# Designing a minibinder for a DnaB-like helicase N-terminal domain

The target is a DnaB-like helicase N-terminal domain-containing protein from Streptomyces.

Target sequence: MNPLARAEQAVIGAVFLDPAQLDRLGSWLRPEHFYRPAHQALYASVLALRDRSHPGSTAAAGSVPVSWVADAVTEAGTRTRGVTASYPHQLAAACPNPGNAVVYGRMVLEGAIHRTVAEHAVRLHQAARADTIRGATEETLLRADAC

Starting binder: DDDDDDDDFEEFLELAREFVEALAEFFKLWKKASGDDAADGEDFIRYLARRQFKDIRDDDDDDKRLEAVWELFERILKKKMKDFLDDDDDDDDD

A model of the two together, with the target as the first chain:
Amino acid sequence: MNPLARAEQAVIGAVFLDPAQLDRLGSWLRPEHFYRPAHQALYASVLALRDRSHPGSTAAAGSVPVSWVADAVTEAGTRTRGVTASYPHQLAAACPNPGNAVVYGRMVLEGAIHRTVAEHAVRLHQAARADTIRGATEETLLRADAC
Amino acid sequence: DDDDDDDDFEEFLELAREFVEALAEFFKLWKKASGDDAADGEDFIRYLARRQFKDIRDDDDDDKRLEAVWELFERILKKKMKDFLDDDDDDDDD
């Protein structure tokens, strides 16, 4: 498994083991930054639980109520079909150190950047092969400056 | 027709704007995630965009046209990134 794929598991595992890590992630890491739909749903779910002041969201590592993960799985089930009851244990086991959640989260964000760049670059390059770019380069530069 | 060419070019500009806005948002998020690495993040994002655009280039295309496409995109990117990356402008109050 490549490092970026493991980083997604490690982020969610870190939040399951140490919910306070979500405070370090929530202002910049979003569900859509995850590649796998199950991870998107689980991360969206812990954010939603935190927004609703779930008791687990402020729990210290080692004192996390069982309802934190259980309710996250239930919430994720309303968002996608791919989250099973056993998957959270795999995610927690995939996290070497919950204190590194920010490092793992930056890897997830980087993966999202790569995917977005690749997708948009293809579309933009294809649009630029239209005849409208071909014959009016200086005029098109002036119109682009007006954007 | 001329109207069709204007519509195609306006679609290109809208796609470029959407791409640039996505990149600017990513830079803003990266800055929150990294703090002191903000300048490195902008260079990294711009490098990725340029590299991906070159990697999908059709070698049979006119190189002049490809350079015009990159120039158009880069102009839009620089304007939007400055708007979202006001760190340098915050120091202008002095």
């Amino acid at each position: 498994m490549n490092p970026l794929a493991r980083a997604e598991q490690a982020v969610i595992g870190a939040v399951f083991l140490d919910p306070a890590q979500l405070d370090r992630l929530g202002s910049w890491l979003r569900p859509e930054h995850f590649y796998r739909p199950a991870h998107q749903a689980l991360y969206a779910s812990v954010l939603a639980l935190r927004d609703r002041s779930h008791p687990g969201s402020t729990a210290a590592a080692g004192s996390v109520p069982v309802s934190w993960v259980a309710d996250a799985v239930t919430e994720a089930g309303t968002r996608t079909r791919g989250v099973t009851a056993s998957y959270p244990h795999q995610l927690a086991a995939a996290c070497p150190n919950p204190g590194n959640a920010v490092v793992y989260g930056r890897m997830v964000l980087e993966g999202a950047i790569h995917r977005t760049v690749a997708e948009h670059a293809v579309r933009l390059h294809q649009a630029a092969r239209a005849d409208t770019i071909r014959g009016a380069t200086e005029e098109t530069l002036l119109r682009a400056d007006a954007c | 027709d001329d109207d069709d060419d204007d519509d195609d070019f306006e679609e290109f500009l809208e796609l470029a704007r959407e791409f640039v806005e996505a990149l600017a948002e990513f830079f803003k998020l990266w800055k929150k995630a990294s703090g002191d690495d903000a300048a490195d993040g902008e260079d990294f994002i711009r490098y990725l965009a340029r590299r991906q655009f070159k990697d999908i280039r059709d070698d049979d295309d006119d190189d002049k046209r490809l350079e015009a496409v990159w120039e158009l995109f880069e102009r839009i990117l620089k304007k939007k990134m400055k708007d979202f990356l006001d760190d340098d402008d915050d120091d202008d109050d002095d």

All structures and binding effects here come from computation, not measurement.

## Step 1: D to M at position 62

D62, in a binder loop, has no lasting contact with the target. With methionine there, would binding get stronger?

Prediction: No, it would weaken, so the starting design remains the parent.

M62 reaches target H125, but binder F9 and F12 both lose target I133, which may outweigh the gain.

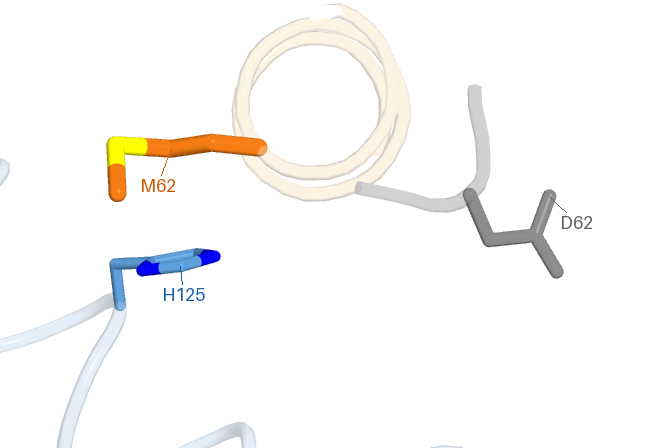
D to M at position 62 near target H125, with the old binder overlaid on the new pose (old side chain gray, new orange, target blue). The close-ups each come from a single predicted structure, whose polar contacts are dashed; only those that persist from model to model count as bonds in the text.

## Step 2: V to A at position 69

V69, in the binder's third helix, rests against target I133. How does alanine change binding?

Prediction: It boosts binding, and this variant becomes the parent.

A69 sits against target A128, which binder R65 now also reaches. The smaller side chain probably lets the helix settle closer.

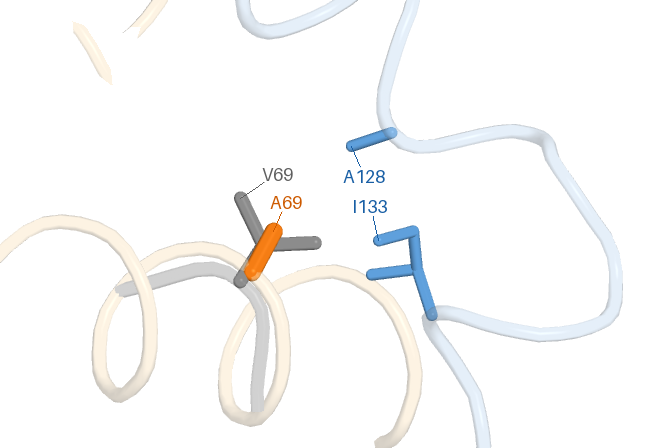
V to A at position 69, with target A128 and I133.

## Step 3: L to M at position 66, L to Y at position 72

In the third helix, L66 touches target H125, and L72 touches target I133, L141 and A144. Would these changes make the complex more or less stable?

Prediction: Less stable, so the parent stays.

M66 adds target A128 and R129, while Y72 trades I133 for D145. Binder D6 and F9 lose target R143. Tyrosine may be too bulky here, though either change could be responsible.

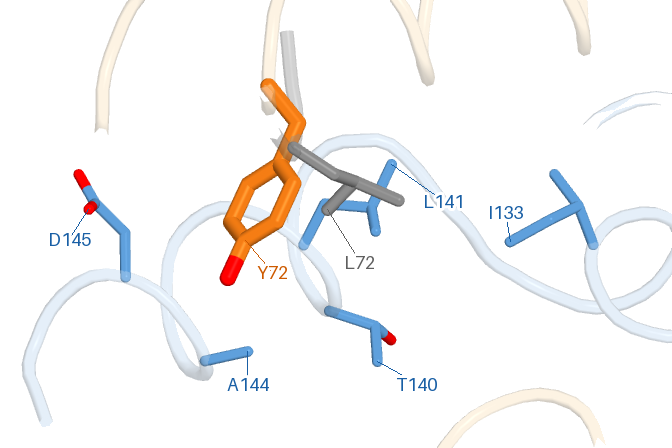
L to Y at position 72, with target I133, L141, A144 and D145.

## Step 4: F to Q at position 26

F26, in the first helix, lies on target L109, A112, I113 and T116. Would glutamine leave the binder binding any differently?

Prediction: Yes, far more weakly. The change is dropped.

Q26 keeps only I113 and T116, and the binder shifts. A polar amide is probably a poor cover for this largely hydrophobic patch.

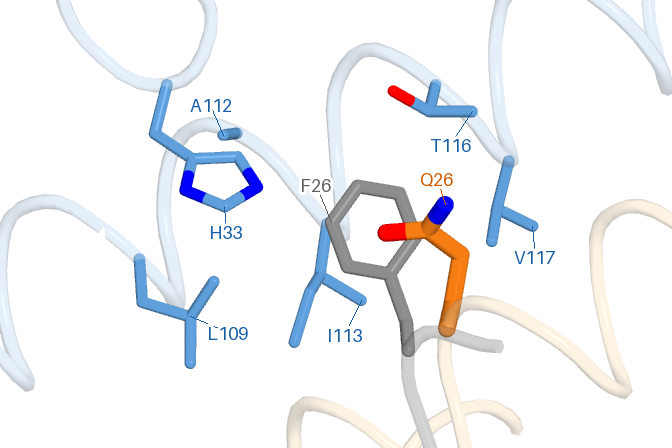
F to Q at position 26, with target L109, A112, I113 and T116.

## Step 5: A to L at position 22, A to E at position 33

In the first helix, A22 grazes target T116 and H120. A33 touches target W28 and hydrogen-bonds through its backbone to target R106. Which binds more tightly, variant or parent?

Prediction: The parent, by a wide margin, and it is kept.

The variant cannot be placed reliably on the target, so its contacts explain nothing. One or both sites may lack room for a larger residue.

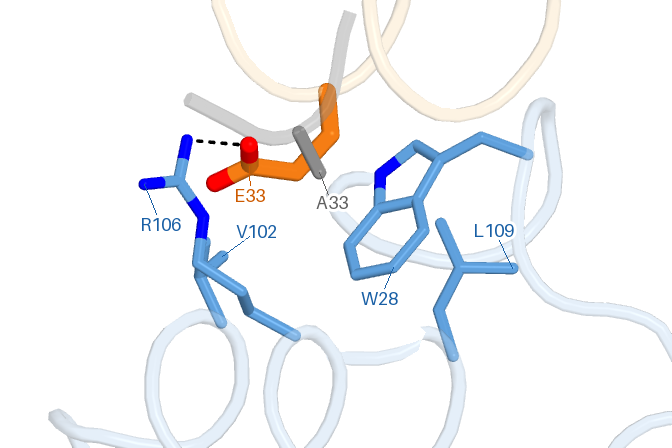
A to E at position 33, with target W28, V102, R106 and L109.

## Step 6: F to L at position 12, R to L at position 65

F12, in the first helix, contacts target L124, A127, A128 and I133. R65, in the third, lies along target A128, R129, I133 and R134 and hydrogen-bonds to the A128 backbone, despite the like charges nearby. True or false: this variant binds less well than the parent?

Prediction: True, much less well. Neither change is kept.

L12 loses I133, while L65 loses R134 and the hydrogen bond. Together they probably loosen the hold on this target loop.

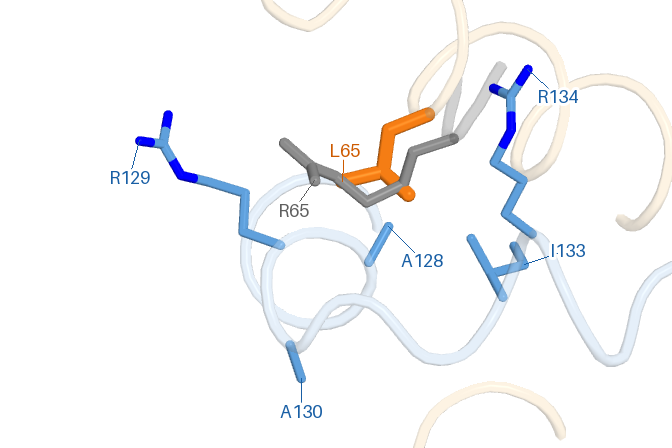
R to L at position 65, with target A128, R129, I133 and R134.

## Step 7: W to I at position 30, R to W at position 65

W30, in the first helix, touches target L109, and R65 lies along the target from A128 to R134. Would these replacements strengthen binding?

Prediction: No, it would weaken greatly, and the parent stands.

I30 touches target I113 instead. W65 keeps I133 and R134 but loses A128, R129 and the hydrogen bond. That bond may matter, although position 30 could share the blame.

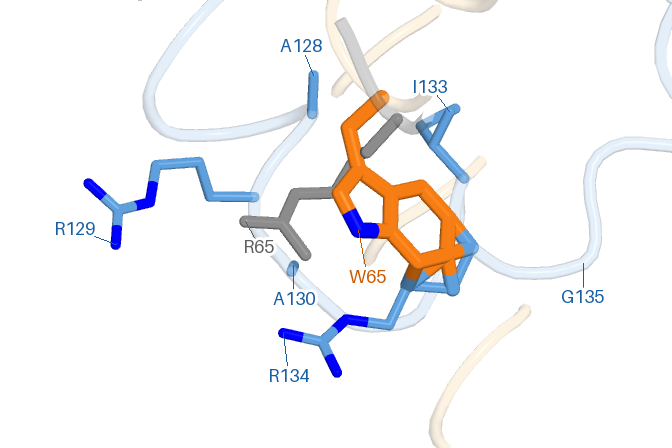
R to W at position 65, with target A128, R129, I133 and R134.

## Step 8: F to L at position 19, F to A at position 53

F19, in the first helix, covers target V117, H120 and A121. F53, in the second, meets target L124 and H125. What do smaller residues do to binding?

Prediction: They erode it, so both are discarded.

L19 retains only H120, A53 makes no consistent contact, and the binder moves. Removing both rings likely leaves gaps along the target helix.

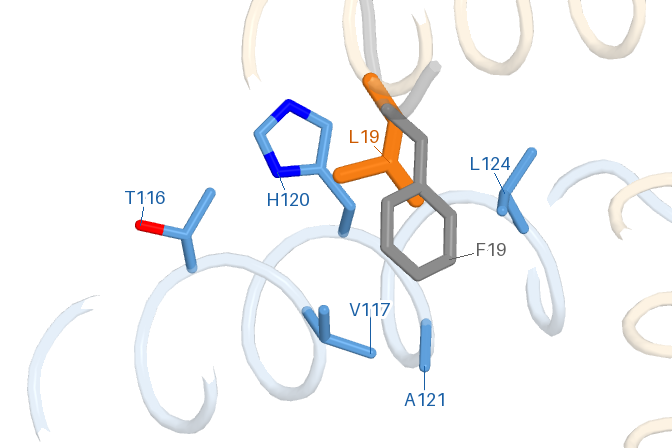
F to L at position 19, with target V117, H120 and A121.

## Step 9: F to L at position 12

F12 contacts target L124, A127, A128 and I133. With this change alone, would the complex be more or less stable?

Prediction: Less stable. F12 stays.

L12 now misses A128, suggesting that leucine cannot span the whole patch. The drop is smaller than in step 6, so the position 65 change probably added to that loss.

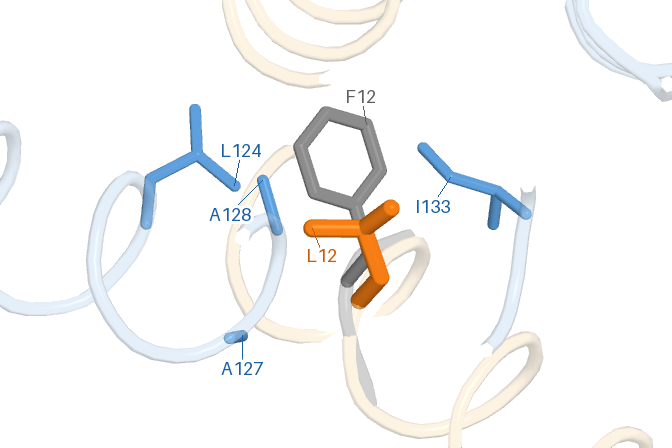
F to L at position 12, with target L124, A127, A128 and I133.

## Step 10: K to V at position 32, A to F at position 68

K32, in the first helix, touches target S27 and W28. A68, in the third, touches target I133. Would this variant bind any differently?

Prediction: Yes, more weakly, leaving the parent in place.

V32 loses S27, while F68 adds target A136, T140 and L141. Binder D6 loses its salt bridge to target R143. The new ring may disturb neighboring contacts, but its effect is not isolated.

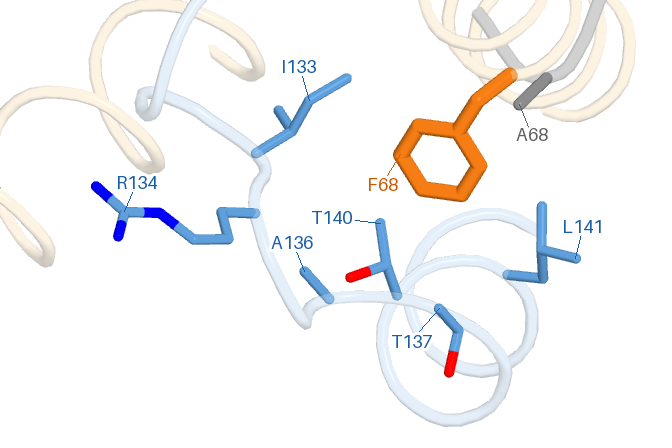
A to F at position 68, with target I133, A136, T140 and L141.

## Step 11: I to Q at position 56, A to E at position 69

I56, in a binder loop, nestles against target A121, V122 and H125, and A69 meets target A128. Does the variant or the parent bind more tightly?

Prediction: The parent, by far, so it carries on.

Neither new residue holds a contact, and the binder repositions. Both changes put polar groups at snug nonpolar sites, where shedding water is likely costly.

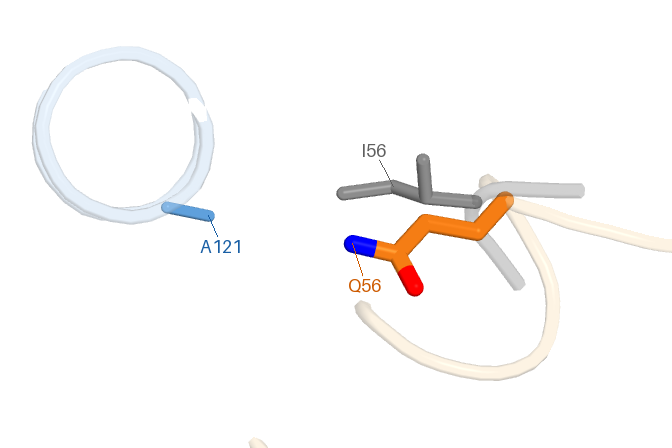
I to Q at position 56 near target A121, with the old binder overlaid on the new pose.

## Step 12: F to L at position 19

F19 covers target V117, H120 and A121. True or false: leucine here, on its own, weakens binding?

Prediction: True, and F19 is retained.

As in step 8, L19 touches only H120. The ring's reach to V117 and A121 appears to matter even with F53 present.

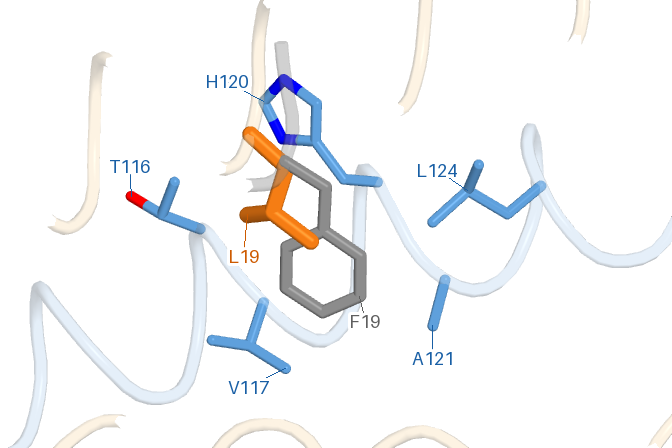
F to L at position 19, with target V117, H120, A121 and L124.

## Step 13: F to V at position 53, R to L at position 65

F53 meets target L124 and H125, and R65 hydrogen-bonds to the target A128 backbone. Would binding get stronger with this pair?

Prediction: No, it would weaken. The parent is unchanged.

V53, like alanine earlier, seems too short to reach the target, and L65 only brushes A128 and R129. Either loss could explain the result.

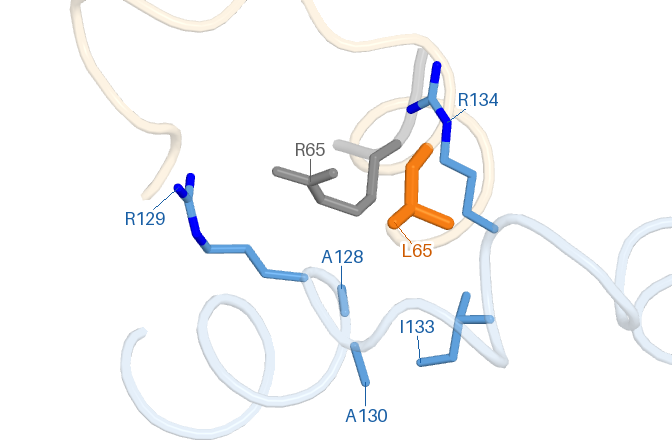
R to L at position 65, with target A128, R129, A130, I133 and R134.

## Step 14: F to Y at position 44, K to E at position 64

F44, in the second helix, leans on target E110. K64, in the third, has no persistent target contact. How do these changes affect binding?

Prediction: They boost it, and both pass into the new parent.

Y44 hydrogen-bonds to target E110 and H114, so its hydroxyl plausibly suits this polar spot. E64 makes no steady contact, but its negative charge could help near the target's arginines. The two effects cannot be separated.

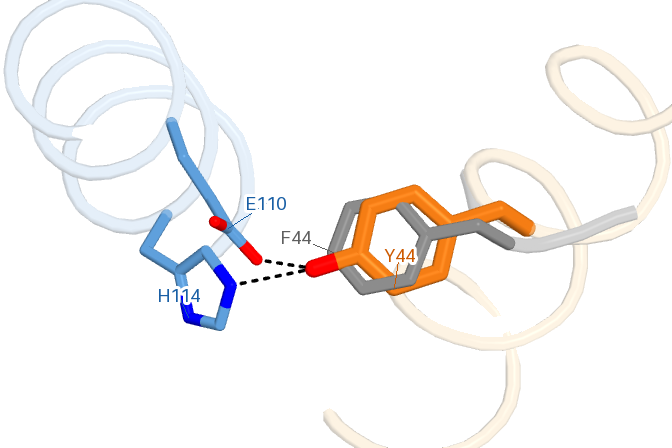
F to Y at position 44, with target E110 and H114.

## Step 15: F to I at position 9

F9, in the first helix, contacts target I133, T140 and R143. Would isoleucine make the complex more or less stable?

Prediction: Less stable, so F9 remains.

I9 touches only target T132, and binder D6 loses its salt bridge to R143. The shorter, branched side chain probably cannot fill the ring's space.

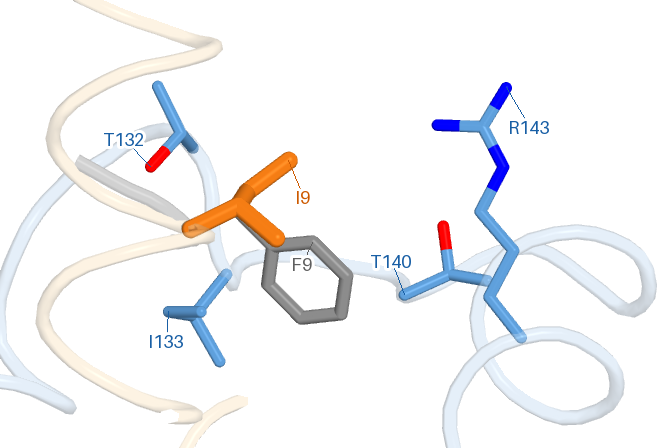
F to I at position 9, with target T132, I133, T140 and R143.

## The final design

The best design, from step 14, carries V to A at position 69, F to Y at position 44 and K to E at position 64. It is predicted to bind far better than the start, with a confidently modelled interface.

Final binder: DDDDDDDDFEEFLELAREFVEALAEFFKLWKKASGDDAADGEDYIRYLARRQFKDIRDDDDDDERLEAAWELFERILKKKMKDFLDDDDDDDDD

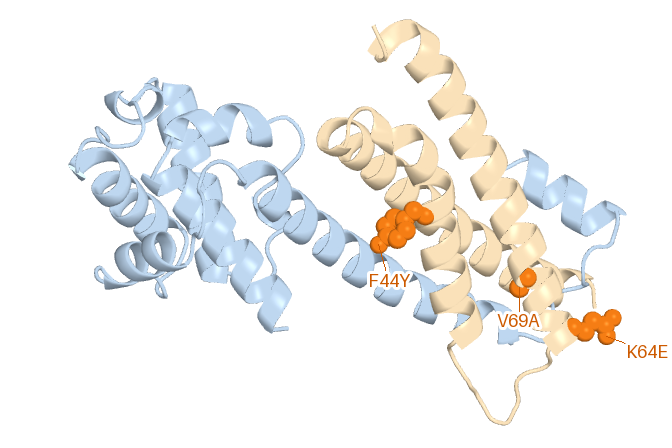
The final complex, with the target pale blue, the binder pale orange and side chains that differ from the start as orange spheres.

## What this target wants

The predictions favor aromatic rings along the target's hydrophobic surface: binder F9 at target I133 and T140, F12 at L124 to A128, F19 at V117 to A121, and F26 at L109 to T116. Single replacements at each weaken predicted binding, most sharply glutamine at position 26. They also favor a small residue at binder position 69, facing target A128.

Evidence from paired changes is less certain. It supports binder Y44 for hydrogen bonds to target E110 and H114, together with E64. It also supports keeping binder R65 to bond with the target backbone, and W30, F53 and I56 for hydrophobic contact.

The predictions argue against shrinking the rings, placing polar groups on nonpolar patches and, more tentatively, enlarging binder positions 22, 33, 68 or 72. Extra contacts at one residue can come with losses elsewhere.